An aspartate on a helix of the target, flanked by leucines, put a negative charge in the middle of an otherwise partly hydrophobic site. The target was a bacterial rubrerythrin diiron-binding domain-containing protein, and the binder was a nanobody, numbered here sequentially along its chain. Every structure was a model and every binding outcome a prediction, with nothing measured.

Target sequence: MKLCTASETISFIRGLEEKAAAFYESLAGRFPAKKDIFLGFANENVKYVKQVRMAYQSVITDAIEGCFAFDLNPDDFAFETDLPPDASLAQAAAKALEVEDAILSCYSKGAEQSGALLADVPRNFKMIVKKRQNRLEVLRSMK

Starting nanobody: QVQLQESGGGLVQPGGSLRLSCAASGTSFFSGAAGWYRQAPGKERELVASIFEYVGPLYAESVEGRFTISRDNVKNTLYLQMNSLKPEDTAMYYCRDRSPSSWGQGTQVTVSS

Structure prediction before any mutation:
């Protein structure tokens, strides 16, 4: 099933962010030496959800709820968070990079597809893509 | 449905090179992370290399500088160039495409003199 309304797409993105936040919370418990880093990432996900919701609420009207704002396939952005019980920090970080790659792709494609009727939404998606990239090198450096 | 097929494995002397390929049928490697894993007998499967859309590739410490992951989206093919091969690189090599979360059947790489 494709996501075509703004409401459907923003609900989907919230789900991705919440799933990733839960994953980071589990990593914080599993790797205490990196606890503050992983909890920091989870908290940033909460902030991104709020930012997206606020941008959407600034443009929501009855007409916009019926428009063809998006054409996204949820399967293109699906990710797994499963890790072996004895996974190393490096293995956990590699999984986190897969998660981040999927979420960034979703925001980037959403920004490309959203039109003028969604006003601040594509700009906010692009800002999140920029800000979120800092965690990628942090994750890539974990050994 | 997506099917992944590895090829390019074989027997090679230490110091030699091999290039592994992983062909996808059905869908493309669209917007997904992809990677190569290996499993030696009696050992757990381990990540060898990953390729991403938004960050540079990731390599296991044991292969950094010797292996290069790449992808050709037109051919829907993932590659692993393996140079300066060592006996400890002997393993079954698997490719993986995150979307739709599938594994290939594997190709054997054996490095011995």
């Amino acid at each position: 099933m494709k996501l075509c309304t703004a409401s459907e797409t923003i609900s989907f993105i919230r789900g991705l962010e919440e799933k990733a936040a839960a994953f980071y919370e589990s990593l914080a418990g599993r790797f205490p030496a990196k606890k503050d880093i992983f909890l920091g990432f989870a908290n940033e996900n909460v902030k991104y959800v709020k930012q997206v919701r606020m941008a959407y609420q600034s443009v929501i009207t009855d007409a916009i709820e019926g428009c063809f704002a998006f054409d996204l396939n949820p399967d293109d952005f699906a990710f797994e968070t499963d890790l072996p019980p004895d996974a190393s920090l490096a293995q956990a970080a590699a999984k986190a990079l897969e998660v981040e790659d999927a979420i960034l792709s979703c925001y980037s494609k959403g920004a490309e597809q959203s039109g003028a009727l969604l006003a601040d939404v594509p700009r906010n998606f692009k800002m999140i893509v920029k800000k979120r990239q800092n965690r990628l090198e942090v994750l890539r450096s974990m050994k | 449905q997506v099917q992944l097929q590895e090829s390019g494995g074989g027997l090679v002397q230490p110091g030699g090179s091999l290039r592994l390929s992983c062909a996808a049928s059905g869908t493309s490697f669209f917007s997904g992370a992809a990677g190569w894993y290996r499993q030696a007998p009696g050992k757990e499967r381990e990540l060898v290399a990953s390729i991403f859309e938004y960050v540079g590739p990731l390599y296991a410490e044991s292969v950094e500088g010797r292996f290069t992951i790449s992808r050709d989206n037109v051919k829907n093919t993932l590659y692993l160039q393996m140079n300066s091969l060592k006996p400890e690189d002997t393993a079954m090599y698997y490719c993986r495409d995150r979307s739709p979360s599938s594994w290939g059947q594997g190709t054997q790489v054996t490095v011995s003199s």

That aspartate was target D101. The nanobody's CDR2 lay across it, with F52 also touching target L97 and E98, and Y54 reaching target L104, S105 and S108. The starting nanobody served as the first working design.

## Mutant 1: G56R, S101E

Predicted binding was weaker with G56R in CDR2 and S101E in CDR3. G56 had made a backbone hydrogen bond to target R140, whereas R56 made one to target K19 in a different pose. Binder position 101 had no lasting contact either way. The loop may have needed glycine's small size or flexibility, and the working design stayed unchanged.

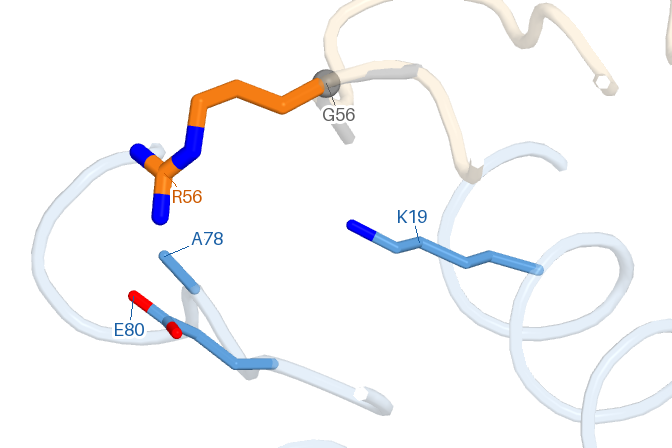
G56R near target K19, A78 and E80, with the old binder laid onto the new pose (old side chain gray, new orange, target blue). In every panel, a dashed line is a polar contact in that particular model; a bond that most other predictions lack is treated as absent in the text.

## Mutant 2: G32N, F52L, E53P

Predicted affinity rose with G32N in CDR1 and F52L and E53P in CDR2. Proline removed a negative charge beside target D101, plausibly relieving repulsion. L52 kept target E98 and D101 but gave up L97, while N32 only grazed target S105.

The pose shifted, bringing binder L47 against target E98 and binder V55 against L97, with a V55 backbone hydrogen bond to D101. Binder G56 and P57 lost their bonds to target R140. All three replacements entered the working design, their separate contributions unresolved.

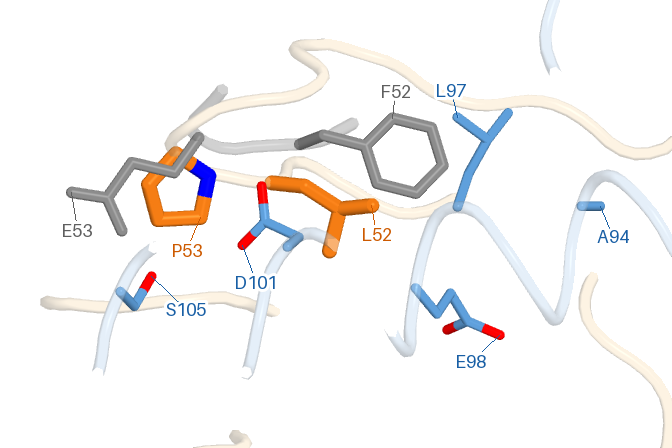
F52L and E53P beside target L97, E98, D101 and S105.

## Mutant 3: P53F, L58F, R98Y

P53F, L58F and R98Y were predicted to impair binding severely. The mutant could not be placed reliably on the target. Previously, R98 in CDR3 had formed a salt bridge with target D101 and a hydrogen bond to S105, and L58 had rested on target A94, L97 and K143. Lost charge pairing or crowding by the new rings could have been responsible. None was kept.

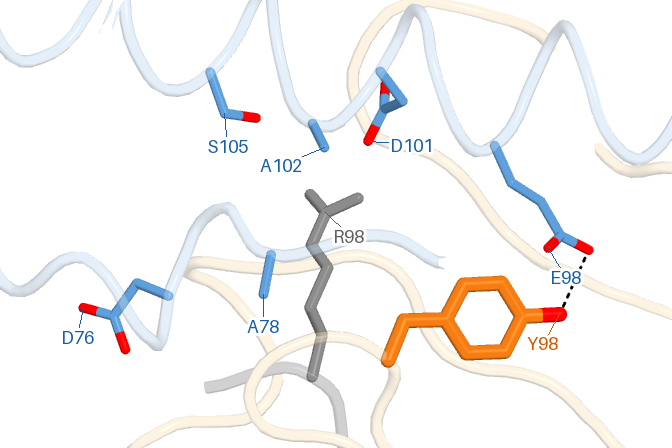
R98Y with target D76, E98, D101, A102 and S105.

## Mutant 4: P53L, R98N

With P53L and R98N, predicted affinity was much lower. L53 gained a backbone hydrogen bond to target D101, but the short, neutral N98 lost arginine's salt bridge and merely brushed target D75 and D76. Binder L47 also left target E98. The acidic surface probably favored a long, positive side chain, and the pair was dropped.

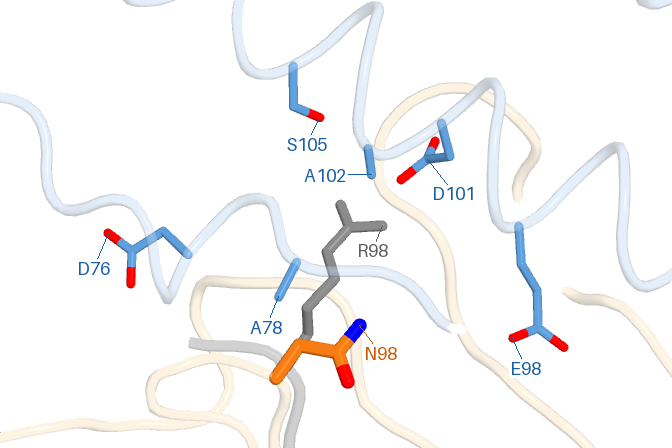
R98N with target D76, E98, D101, A102 and S105.

## Mutant 5: F29T, A33G

The CDR1 replacements F29T and A33G were predicted to be beneficial. Neither position held a steady target contact before or after, although binder R98 newly packed against target D76. The contacts explained little, leaving an indirect effect on loop shape as one possibility. This mutant became the working design.

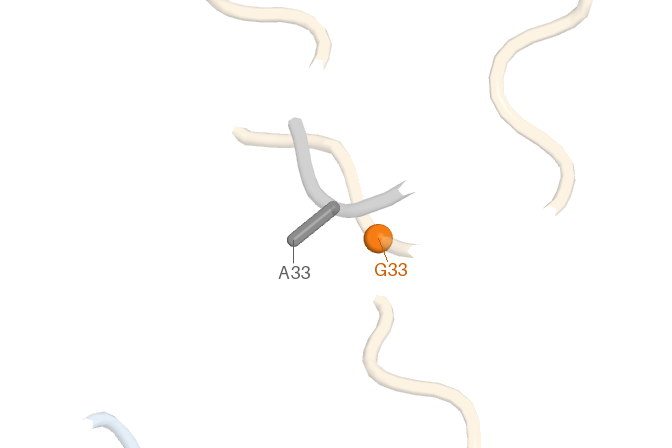
A33G, with no target residue near enough to draw.

## Mutant 6: Y54G, L58N, S99T

Predicted affinity fell sharply with Y54G, L58N and S99T, and no trustworthy complex emerged. Y54 had covered target D101, L104, V129 and Q133, while S99 had hydrogen bonded to target D76. Removing the ring and making position 58 polar probably stripped away much of the hydrophobic packing. The working design was retained.

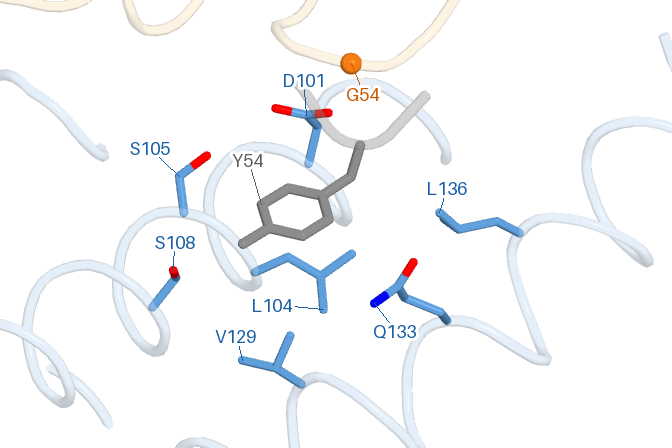
Y54G laid onto the earlier pose, near target D101, L104, V129 and Q133.

## Mutant 7: Y54R, P100L

Together, Y54R and P100L were predicted to be roughly neutral. R54 kept the backbone hydrogen bond to target D101 and lay along L104 and S105, but lost V129 and Q133. L100 gave up proline's faint touch on target D76. Binder N32 gained a hydrogen bond to that aspartate, perhaps offsetting the losses. Neither replacement was carried forward.

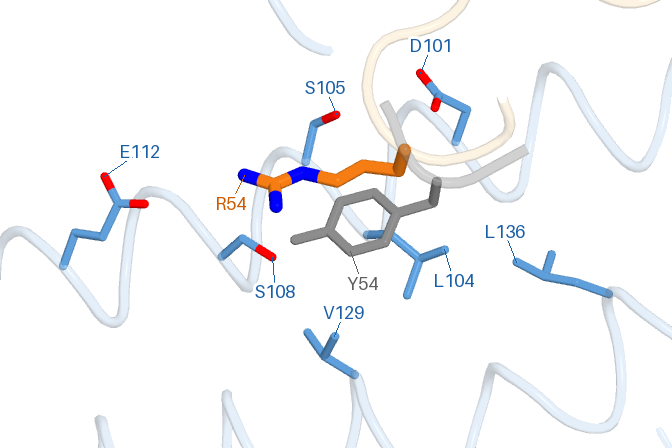
Y54R among target D101, L104, S105 and V129.

## Mutant 8: S31G, Y54R, S101G

Combining S31G, Y54R and S101G lowered predicted affinity. R54 again missed target V129 and Q133, and G101 lost the serine's hydrogen bonds to target D75 and D76. Binder R98 also lost its bond to target S105, while position 31 stayed out of contact. Both CDR2 and CDR3 seemed less well seated, and the mutant was set aside.

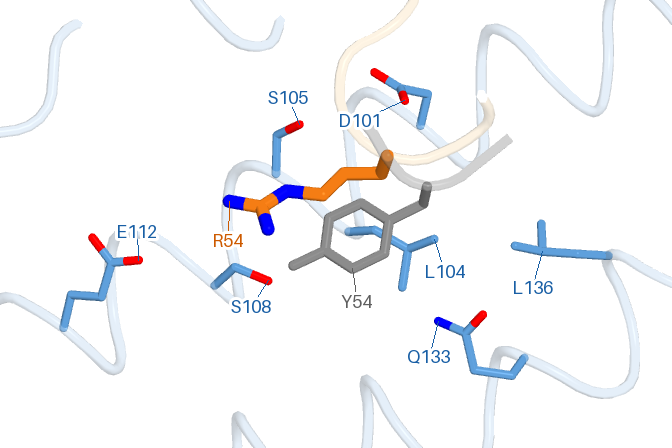
Y54R among target D101, L104, S105 and Q133.

## Mutant 9: S31G, Y54R

For S31G with Y54R, predicted binding was much weaker. R54 made the same reduced contacts, suggesting that a flexible, charged chain substituted poorly for the ring. This mutant retained binder S101 yet fared worse than mutant 8, so the serine's hydrogen bonds were evidently no guarantee of benefit. The working design did not change.

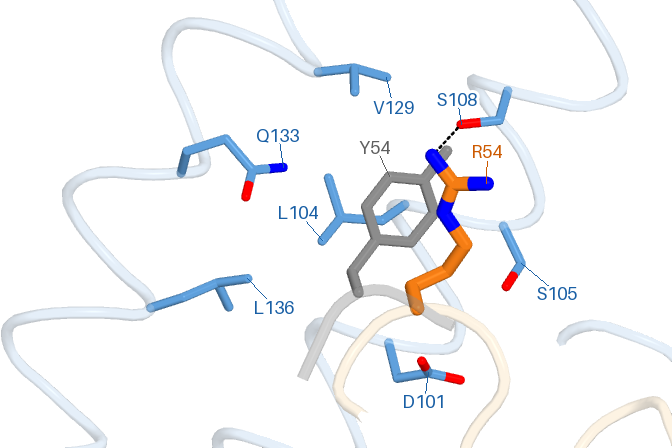
Y54R near target L104, S108, V129 and Q133.

## Mutant 10: S28I, Y54R

S28I and Y54R were predicted to be strongly deleterious. Position 28 in CDR1 had no steady contact with either side chain. R54 preserved tyrosine's hydrogen bond to target S108 but not its packing on V129 and Q133, and CDR3 lost contacts with target D75 and D76. The pair was discarded. Given mutant 7, arginine's cost appeared to depend on the accompanying replacements.

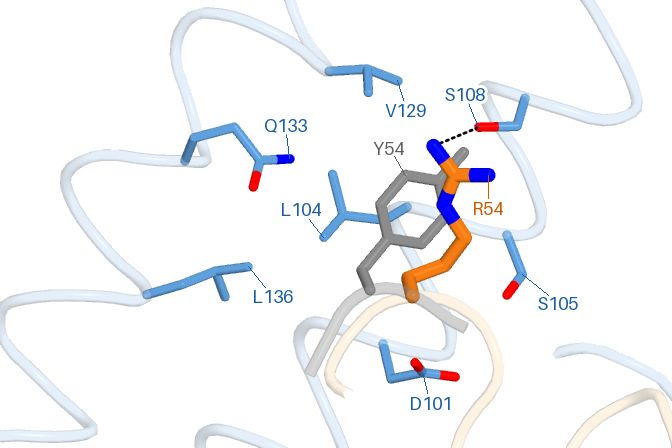
Y54R beside target D101, L104, S105 and S108.

## Mutant 11: L52Y, P53F, S101I

A large drop in predicted affinity followed L52Y, P53F and S101I. Modeling left the pose uncertain. Bulky rings may have crowded the surface around target E98 and D101, where L52 had packed, and isoleucine lacked serine's hydroxyl for bonding to the target D75 backbone. All three were left behind.

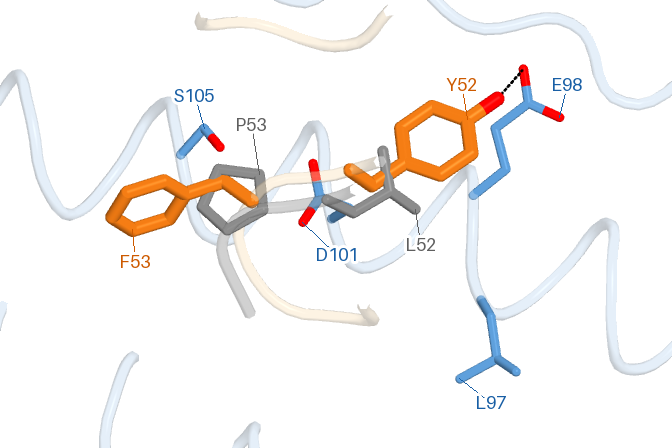
L52Y and P53F near target L97, E98, D101 and S105.

## Mutant 12: Y54L, S101G

Y54L with S101G was predicted to impair binding. L54 touched target L104 and S105 but fell short of V129 and Q133, suggesting that hydrophobicity without the ring's reach was insufficient. G101 again lost the contacts with target D75 and D76. The working design stood.

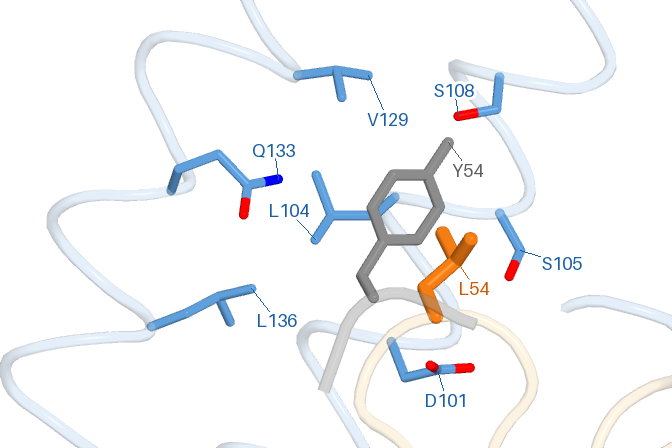
Y54L among target L104, S105, V129 and Q133.

## Mutant 13: Y54V, R98N

Predicted affinity was far lower for Y54V and R98N. The small V54 missed target V129 and Q133, and N98 exchanged the salt bridge to target D101 for a hydrogen bond to target E98. As the pose shifted, framework residues Y37 and L47 lost contacts with target E98, and binder E64 lost its salt bridge to target K143. Shortening both side chains apparently unsettled the wider interface, and neither replacement was adopted.

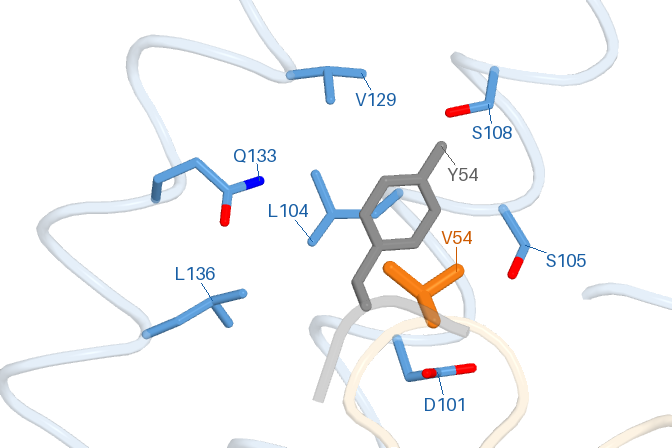
Y54V near target D101, L104, S105 and V129.

## Mutant 14: Y54F, V55M

Y54F and V55M gave weaker predicted binding. F54 packed on target L104 and V129 but lost Q133 and the hydrogen bond to S108. M55 added a contact with target E100, yet both positions lost their backbone bonds to target R140. The longer methionine may have displaced the loop, though its effect was not isolated. The working design was kept.

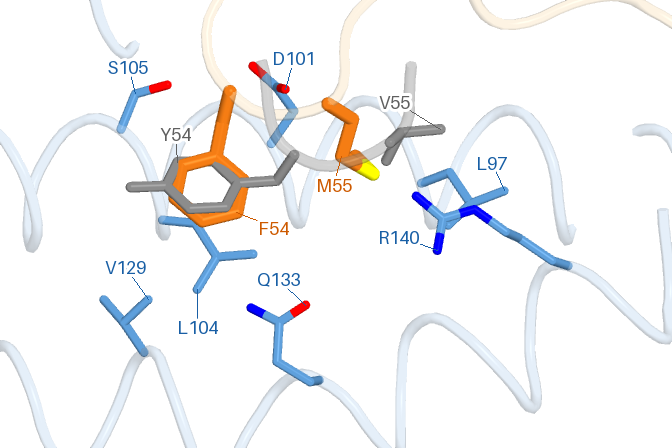
Y54F and V55M with target L97, D101, L104, V129 and R140.

## Mutant 15: Y54F, P57I

Predicted affinity was higher with Y54F and P57I. F54 kept the backbone hydrogen bond to target D101 and packed across D101, L104, S105, S108, V129 and Q133, so tyrosine's hydroxyl appeared dispensable. I57, like the proline, had no steady contact, but may have freed the CDR2 backbone. Both replacements joined the working design.

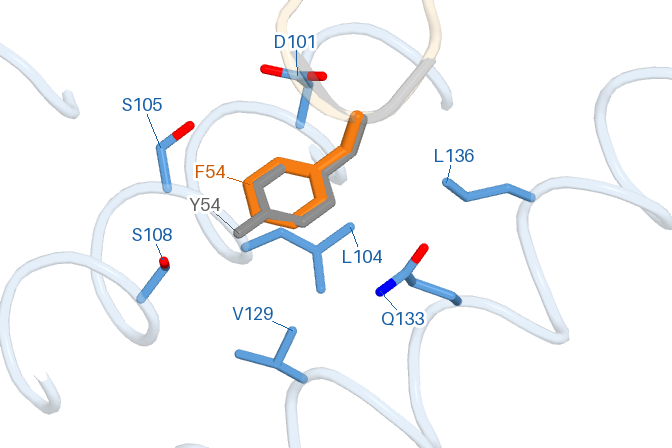
Y54F among target D101, L104, S105, S108, V129 and Q133.

## What the predictions favored

Mutant 15 was the best design overall, with a confidently modeled interface and much stronger predicted binding than the start. It carried F29T, G32N, A33G, F52L, E53P, Y54F and P57I.

Final nanobody: QVQLQESGGGLVQPGGSLRLSCAASGTSTFSNGAGWYRQAPGKERELVASILPFVGILYAESVEGRFTISRDNVKNTLYLQMNSLKPEDTAMYYCRDRSPSSWGQGTQVTVSS

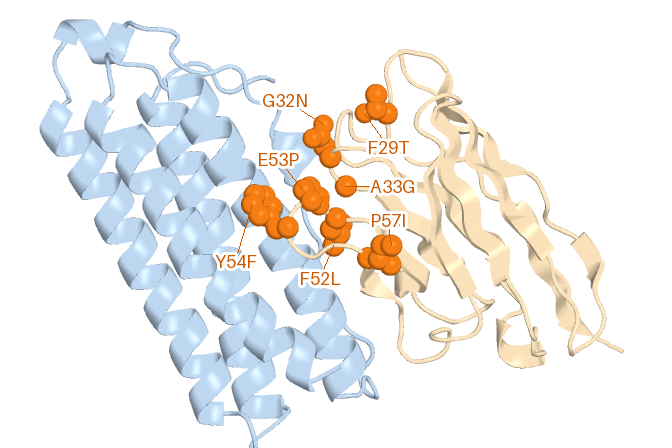
The final complex, with the target pale blue, the binder pale orange and side chains that differ from the start as orange spheres.

The predictions favored a binder that surrounded target D101, with backbone hydrogen bonds from positions 54 and 55, a salt bridge from R98, and no acidic side chain at 53. Position 54 did best with an aromatic ring spanning target L104, V129 and Q133. Modest hydrophobic side chains suited the rest of CDR2: L52 against target E98 and D101, and V55 and L58 against target L97.

At the edges, binder S99 and S101 offered small polar groups to target D75 and D76, though the value of S101 remained uncertain. In the framework, Y37 and L47 met target E98, and E64 paired with target K143.

The predictions argued against replacing R98 with a neutral residue, putting a small or non-aromatic side chain at 54, or adding bulk at 53, 55 or 56. Because replacements always came in groups, these preferences remained inferences about individual positions.